# Side-chain variation in a minibinder against the chaperone NapD

The target was NapD from Burkholderiales, a chaperone involved in the maturation of periplasmic nitrate reductase. The site comprised a face of its β-sheet and a helical stretch near the C-terminus, both offering nonpolar surface interspersed with charged side chains.

Target sequence: MPITPRFIHIQPEAPEACEEWHVAGVAVHCTPARIAGVAGAVALMTGAEVHASSPEGKLVVTLEGPTARAIAAQLEVLHQLEGVLSAALVYQHGEDAASMAEEMGHELQPQGLH

Starting binder, a 64-residue protein with three helices: GNPITYILIKAMAEIITKRILRLMRDEMGYSEEELEQFRQKLFNRLYNLFYPPFYEIFEAWLRQ

Folding the sequences together gives this model.
């Protein structure tokens, strides 16, 4: 079953193309008094989430978005938050989601109804 | 290893997994039953991809 007709989204270079998705893990360190404020600010950011924090002000955050540029913009917001001493990008991955979806369908040929 | 490290790796793998499954449903027409067959395989693939580089970098940060 050819996947091509289902994926004729011909925008491989578009920065906002929904065929790529990026995720990043970020290590944030803030003053202990600012933990709740920083966590609250992250909760208001689209595509950002706090997964853990410590009493000494370390927060573990994920970022997601359509491009590496979107991740960089989110990271800059984290740097600017009141009380944040550092925000370090631990790991970032950009995935060609359309290519991965096609590969998954191919690997499960008996399941490919398309 | 630190339990928080594994939580974060799982979260990152889940984010990408959900995005890919959404594309498979919305663009390729797979049913929820079919997507469930893909979910675990896709998650495991991404988790194993993220684990080695992320674990080393994050553990180094924790030691600072």
């Amino acid at each position: 079953m050819p996947i091509t007709p289902r994926f004729i989204h011909i925008q491989p270079e578009a920065p906002e193309a929904c065929e790529e998705w990026h995720v990043a893990g970020v290590a944030v360190h803030c003053t202990p008094a600012r933990i709740a404020g920083v966590a609250g600010a992250v909760a208001l950011m689209t595509g950002a989430e706090v997964h853990a924090s410590s009493p000494e002000g370390k927060l573990v955050v994920t970022l997601e978005g359509p491009t590496a540029r979107a991740i960089a913009a989110q990271l800059e917001v984290l740097h600017q938050l009141e009380g944040v001493l550092s925000a370090a990008l631990v790991y970032q991955h950009g995935e060609d989601a359309a290519s991965m979806a096609e590969e998954m369908g191919h690997e499960l040929q008996p399941q490919g109804l398309h | 290893g630190n339990p928080i490290t594994y939580i974060l790796i799982k979260a990152m793998a889940e984010i990408i997994t959900k995005r890919i499954l959404r594309l498979m449903r919305d663009e390729m027409g797979y049913s929820e039953e079919e997507l469930e067959q893909f979910r675990q395989k896709l998650f495991n693939r991404l988790y194993n991809l993220f684990y080695p580089p992320f674990y080393e970098i994050f553990e180094a940060w924790l030691r600072q």

Every structure and outcome described here was computed, and none came from measurement. Each trial introduced one or more mutations into the running best, initially the starting binder, and was compared with it.

## 1. M12→I

The M12→I mutation in helix 1 was predicted to bind worse and was not kept. Methionine had rested against target V23, A24 and Y91. The variant could not be placed reliably, so the idea that a shorter, β-branched side chain fitted the sheet poorly remained conjecture.

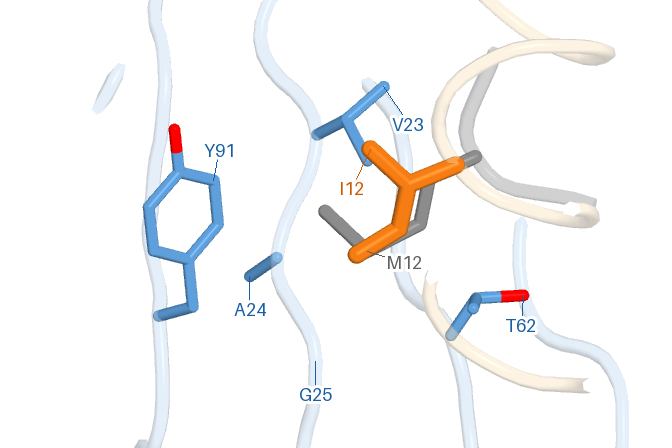
M12→I near target V23, A24 and Y91, with the old side chain in gray, the new in orange and target residues in blue. These views use one predicted model apiece and draw its polar contacts as dashes; the text counts only contacts that most of the models share.

## 2. M28→W

Also in helix 1, M28→W ranked worse and was discarded. Methionine had contacted target F7 and A101 and formed a backbone hydrogen bond with R6. Tryptophan kept A101 and reached E102, which apparently did not compensate for losing the target's N-terminal segment.

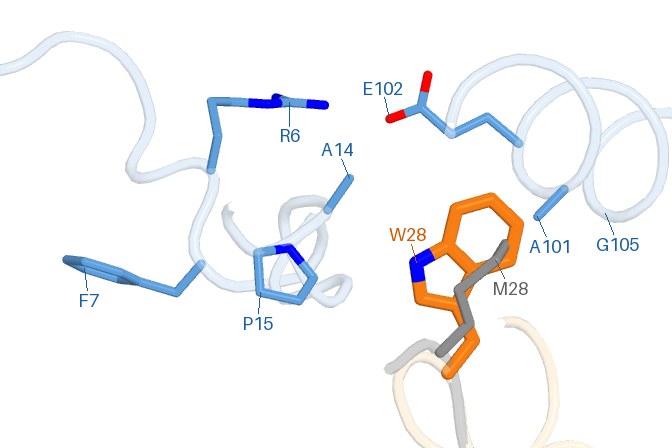
M28→W with target R6, F7, A101 and E102.

## 3. Q37→E

Q37→E in helix 2 left predicted binding about the same and was not adopted. Glutamine had no consistent partner, and glutamate only grazed target L108, suggesting that the new charge lay at the margin of the interface.

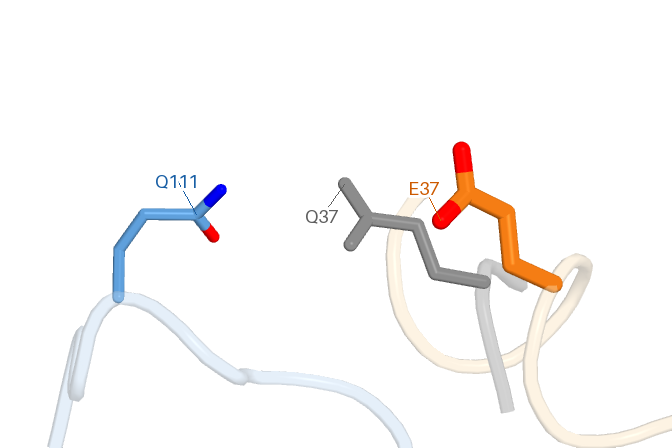
Q37→E shown with target Q111.

## 4. L46→Y

L46→Y in helix 2 was predicted to boost binding greatly, and the variant became the running best. Leucine had scarcely reached target E95, whereas tyrosine hydrogen-bonded to it and packed against both E95 and M100. A ring tipped with a hydroxyl probably suited this meeting of acidic and nonpolar surfaces, outweighing the lost contact between binder I16 and target W21.

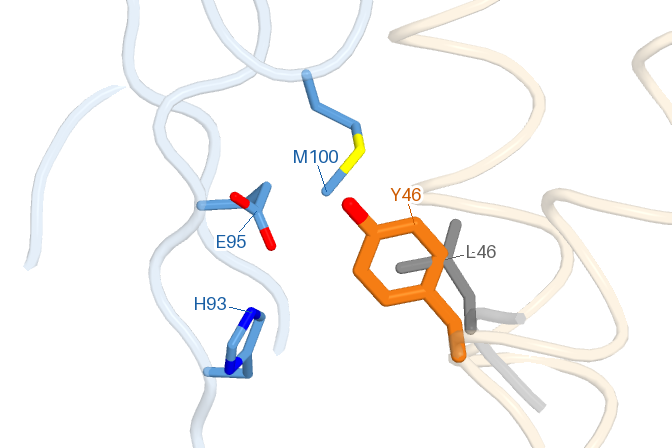
L46→Y beside target H93, E95 and M100.

## 5. L23→V and F50→L

Together, L23→V in helix 1 and F50→L in helix 2 were predicted to diminish binding, and neither was retained. Binder position 23 exchanged target A97 for A101, while position 50 kept target Y91 and H93 but lost V23. Binder M12 also lost target Y91, although binder I16 and L49 gained H93. Thinner packing on the sheet was a plausible cause, but the mutations were not tested separately.

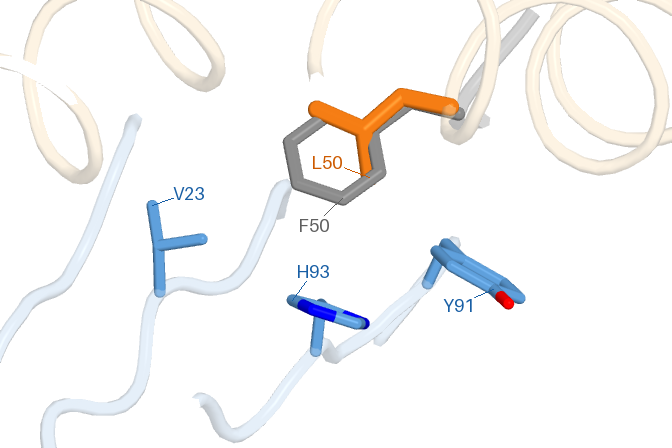
F50→L with target V23, Y91 and H93.

## 6. Y46→N

The Y46→N variant ranked worse, so tyrosine stayed. Asparagine only brushed target E95, losing the hydrogen bond and the packing against M100. Binder R45 also exchanged its salt bridges with target E103 and E107 for pairing with E95. Polarity without tyrosine's reach appeared insufficient.

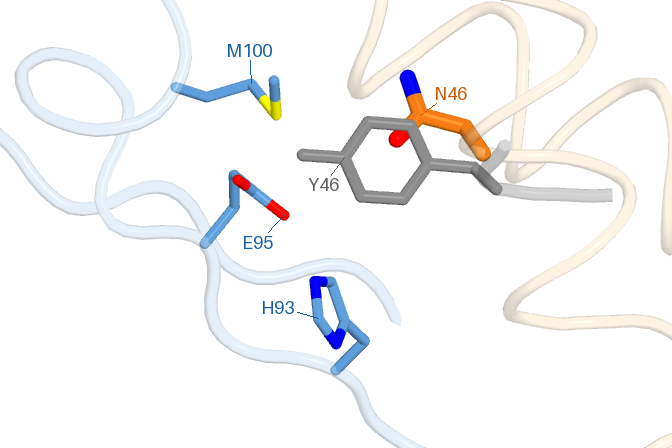
Y46→N alongside target H93, E95 and M100.

## 7. I16→M and F54→M

Combining I16→M in helix 1 with F54→M in helix 3 was predicted to stabilize the complex substantially, and both were carried forward. Isoleucine had contacted only target E95, while methionine also lay against W21, H22 and V23, perhaps because its longer, flexible chain could follow the strand. Position 54 retained target V90 and Y91. The contacts pointed toward position 16, but neither mutation could be credited alone.

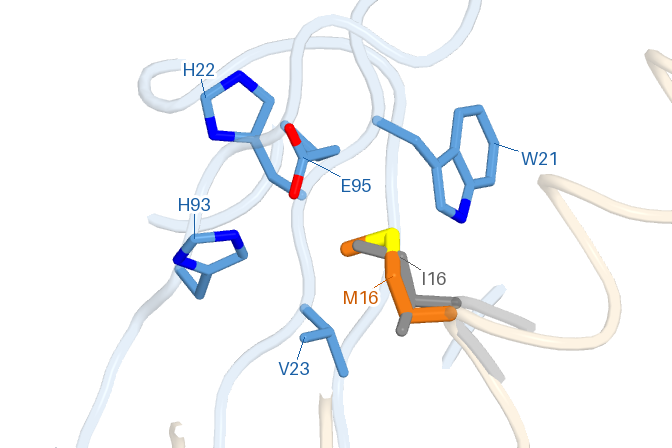
I16→M among target W21, H22, V23 and E95.

## 8. I4→A and L42→Y

With I4→A in helix 1 and L42→Y in helix 2, the design ranked about the same, and the running best stood. Alanine lost target A52 and hardly met V60. Tyrosine replaced leucine's packing against target M100 and M104 with glancing contacts to E103, M104 and E107. The contacts did not explain why these losses were tolerated.

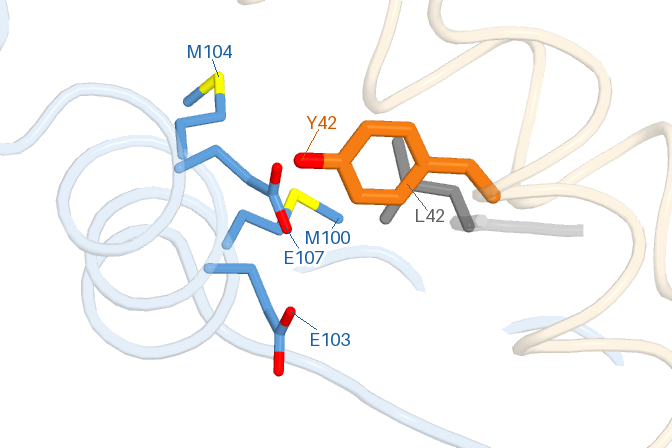
L42→Y near target M100, E103, M104 and E107.

## 9. Y46→L and W61→F

The pairing of Y46→L with W61→F in helix 3 was predicted to bind far worse and was rejected. Leucine touched target M100 but gave up the hydrogen bond to E95. Phenylalanine retained target A27 while losing V28 and K58, including a backbone hydrogen bond to the latter. Trial 4 implicated the loss of tyrosine, leaving the share of the smaller ring at position 61 unresolved.

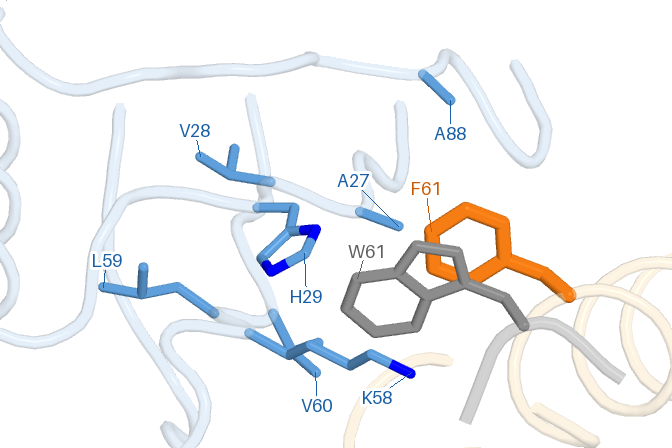
W61→F with target A27, V28, K58 and V60.

## 10. M24→W

M24→W in helix 1 made little difference to predicted binding and was not kept. Tryptophan preserved contacts with target A101 and M104, added A97 and M100, and hydrogen-bonded to the A97 backbone. Binder I20, however, lost target M100 and A101, so the larger ring may simply have redistributed the packing.

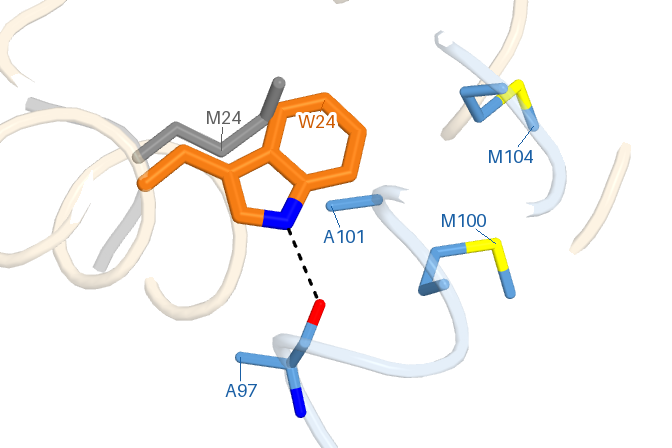
M24→W near target A97, M100, A101 and M104, with the old binder superimposed on the new pose.

## 11. L62→Q

Near the end of helix 3, L62→Q was predicted to destabilize the complex, and leucine was retained. The backbone hydrogen bond to target K58 disappeared, and binder F58 and W61 lost target V60 and V28, respectively. Because leucine had interacted through a backbone bond, the effect was probably indirect, perhaps a shift in the seating of the helix.

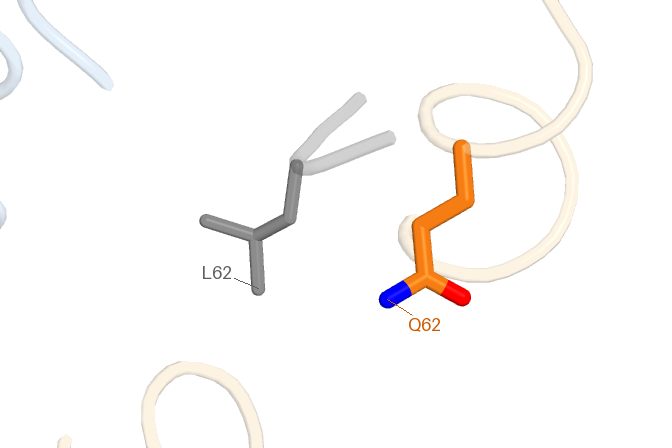
L62→Q, with the old binder overlaid on the new pose and no target residue close enough to draw.

## 12. R63→Y

R63→Y in helix 3 ranked about level with the running best and did not replace it. Arginine had only skimmed target K58, and tyrosine found no lasting partner. Binder I4 and W61 lost target A52 and V28, respectively, without evident cost.

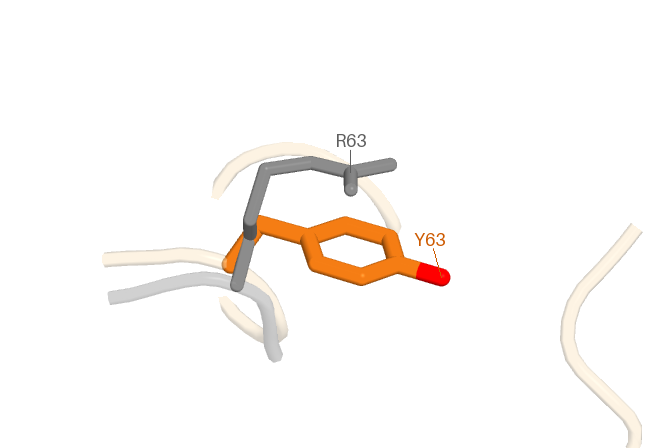
R63→Y, with no target residue near enough to show.

## 13. R63→Q

Predicted binding was essentially unchanged by R63→Q, which was set aside. Glutamine made the same marginal contact with target K58 as arginine, consistent with a position that contributed little.

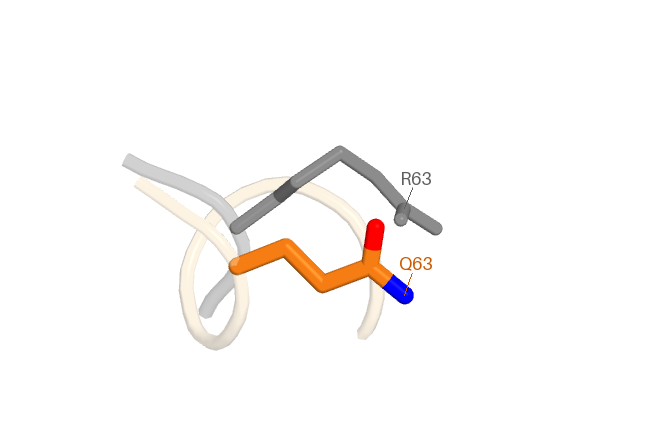
R63→Q, with no target residue within drawing range.

## 14. Q37→F

The Q37→F variant ranked about the same and was not carried forward. Glutamine had lightly touched target L108, whereas phenylalanine lay against M1 and I3. Binder E27 and M28 also gained contacts near the target's N-terminus, a segment possibly too mobile to reward added packing.

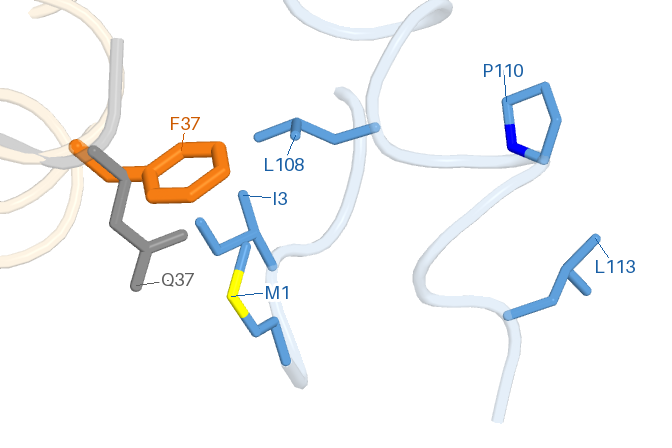
Q37→F with target M1, I3 and L108.

## 15. F58→I

F58→I in helix 3 was predicted to bind better and entered the running best. Isoleucine kept target V90 and relinquished V60, while binder W61 gained target V60, binder I57 gained V90, and binder I7 gained A52. The smaller side chain may have let its neighbours settle closer to the sheet.

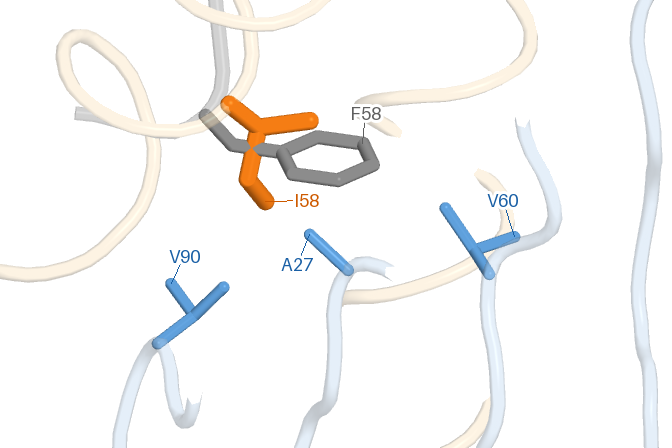
F58→I beside target A27, V60 and V90.

## 16. F38→V

F38→V in helix 2 had no clear effect on the ranking, so phenylalanine remained. Valine held target M104 and L108 but lost G105. Binder Y30 picked up target G105 and L108, possibly compensating for the missing ring.

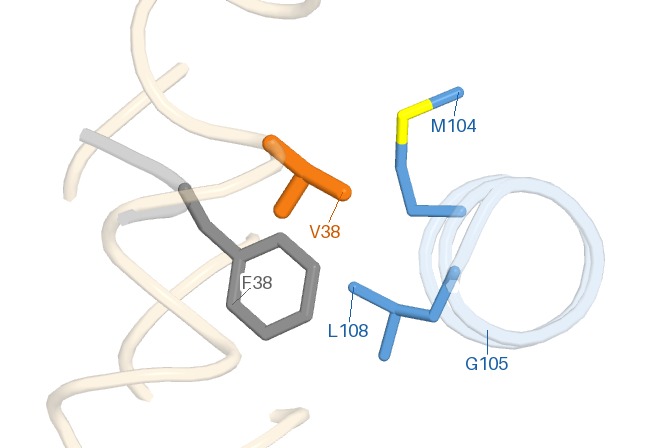
F38→V near target M104, G105 and L108.

## 17. R19→V

In helix 1, R19→V was predicted to bind about equally well and was not adopted. Both side chains rested against target W21, suggesting that nonpolar contact sufficed and that arginine's charge was dispensable.

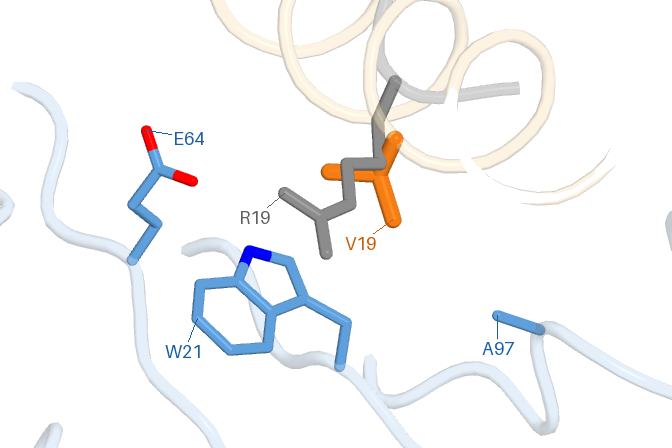
R19→V with target W21, E64 and A97.

## The best design and the preferences of the site

The overall best design came from trial 15. It carried I16→M, L46→Y, F54→M and F58→I, ranked far better than the start, and had a confidently predicted interface.

Final sequence: GNPITYILIKAMAEIMTKRILRLMRDEMGYSEEELEQFRQKLFNRYYNLFYPPMYEIIEAWLRQ

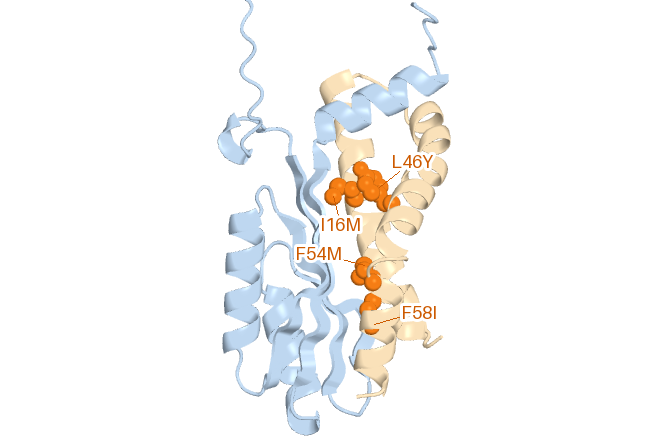
The final complex, with the target in pale blue, the binder in pale orange and side chains that differ from the start as orange spheres.

The predictions favored a broad nonpolar face with well-placed polar groups. Binder L8, M12, I15 and F50 covered the target's sheet, while binder I20, M24, F38 and L42 met its helix, where binder R45 paired with target E103. The clearest preference was for tyrosine at binder position 46, long enough to hydrogen-bond to target E95. Flexible methionines at positions 16 and 54 were favored as a pair, as was a compact hydrophobic residue at 58, beside a W61 that spanned target A27, V28, K58 and V60.

The predictions argued against leucine or asparagine at binder position 46, isoleucine at 12, tryptophan at 28 and glutamine at 62. Smaller residues at 23, 50 and 61 were also suspect, though tested only in combinations. Positions 19, 24, 37, 38 and 63 tolerated the mutations tried without benefiting. Overall, the models favored side chains that reached the target's strands while preserving their neighbours' packing, and added bulk alone brought no predicted advantage.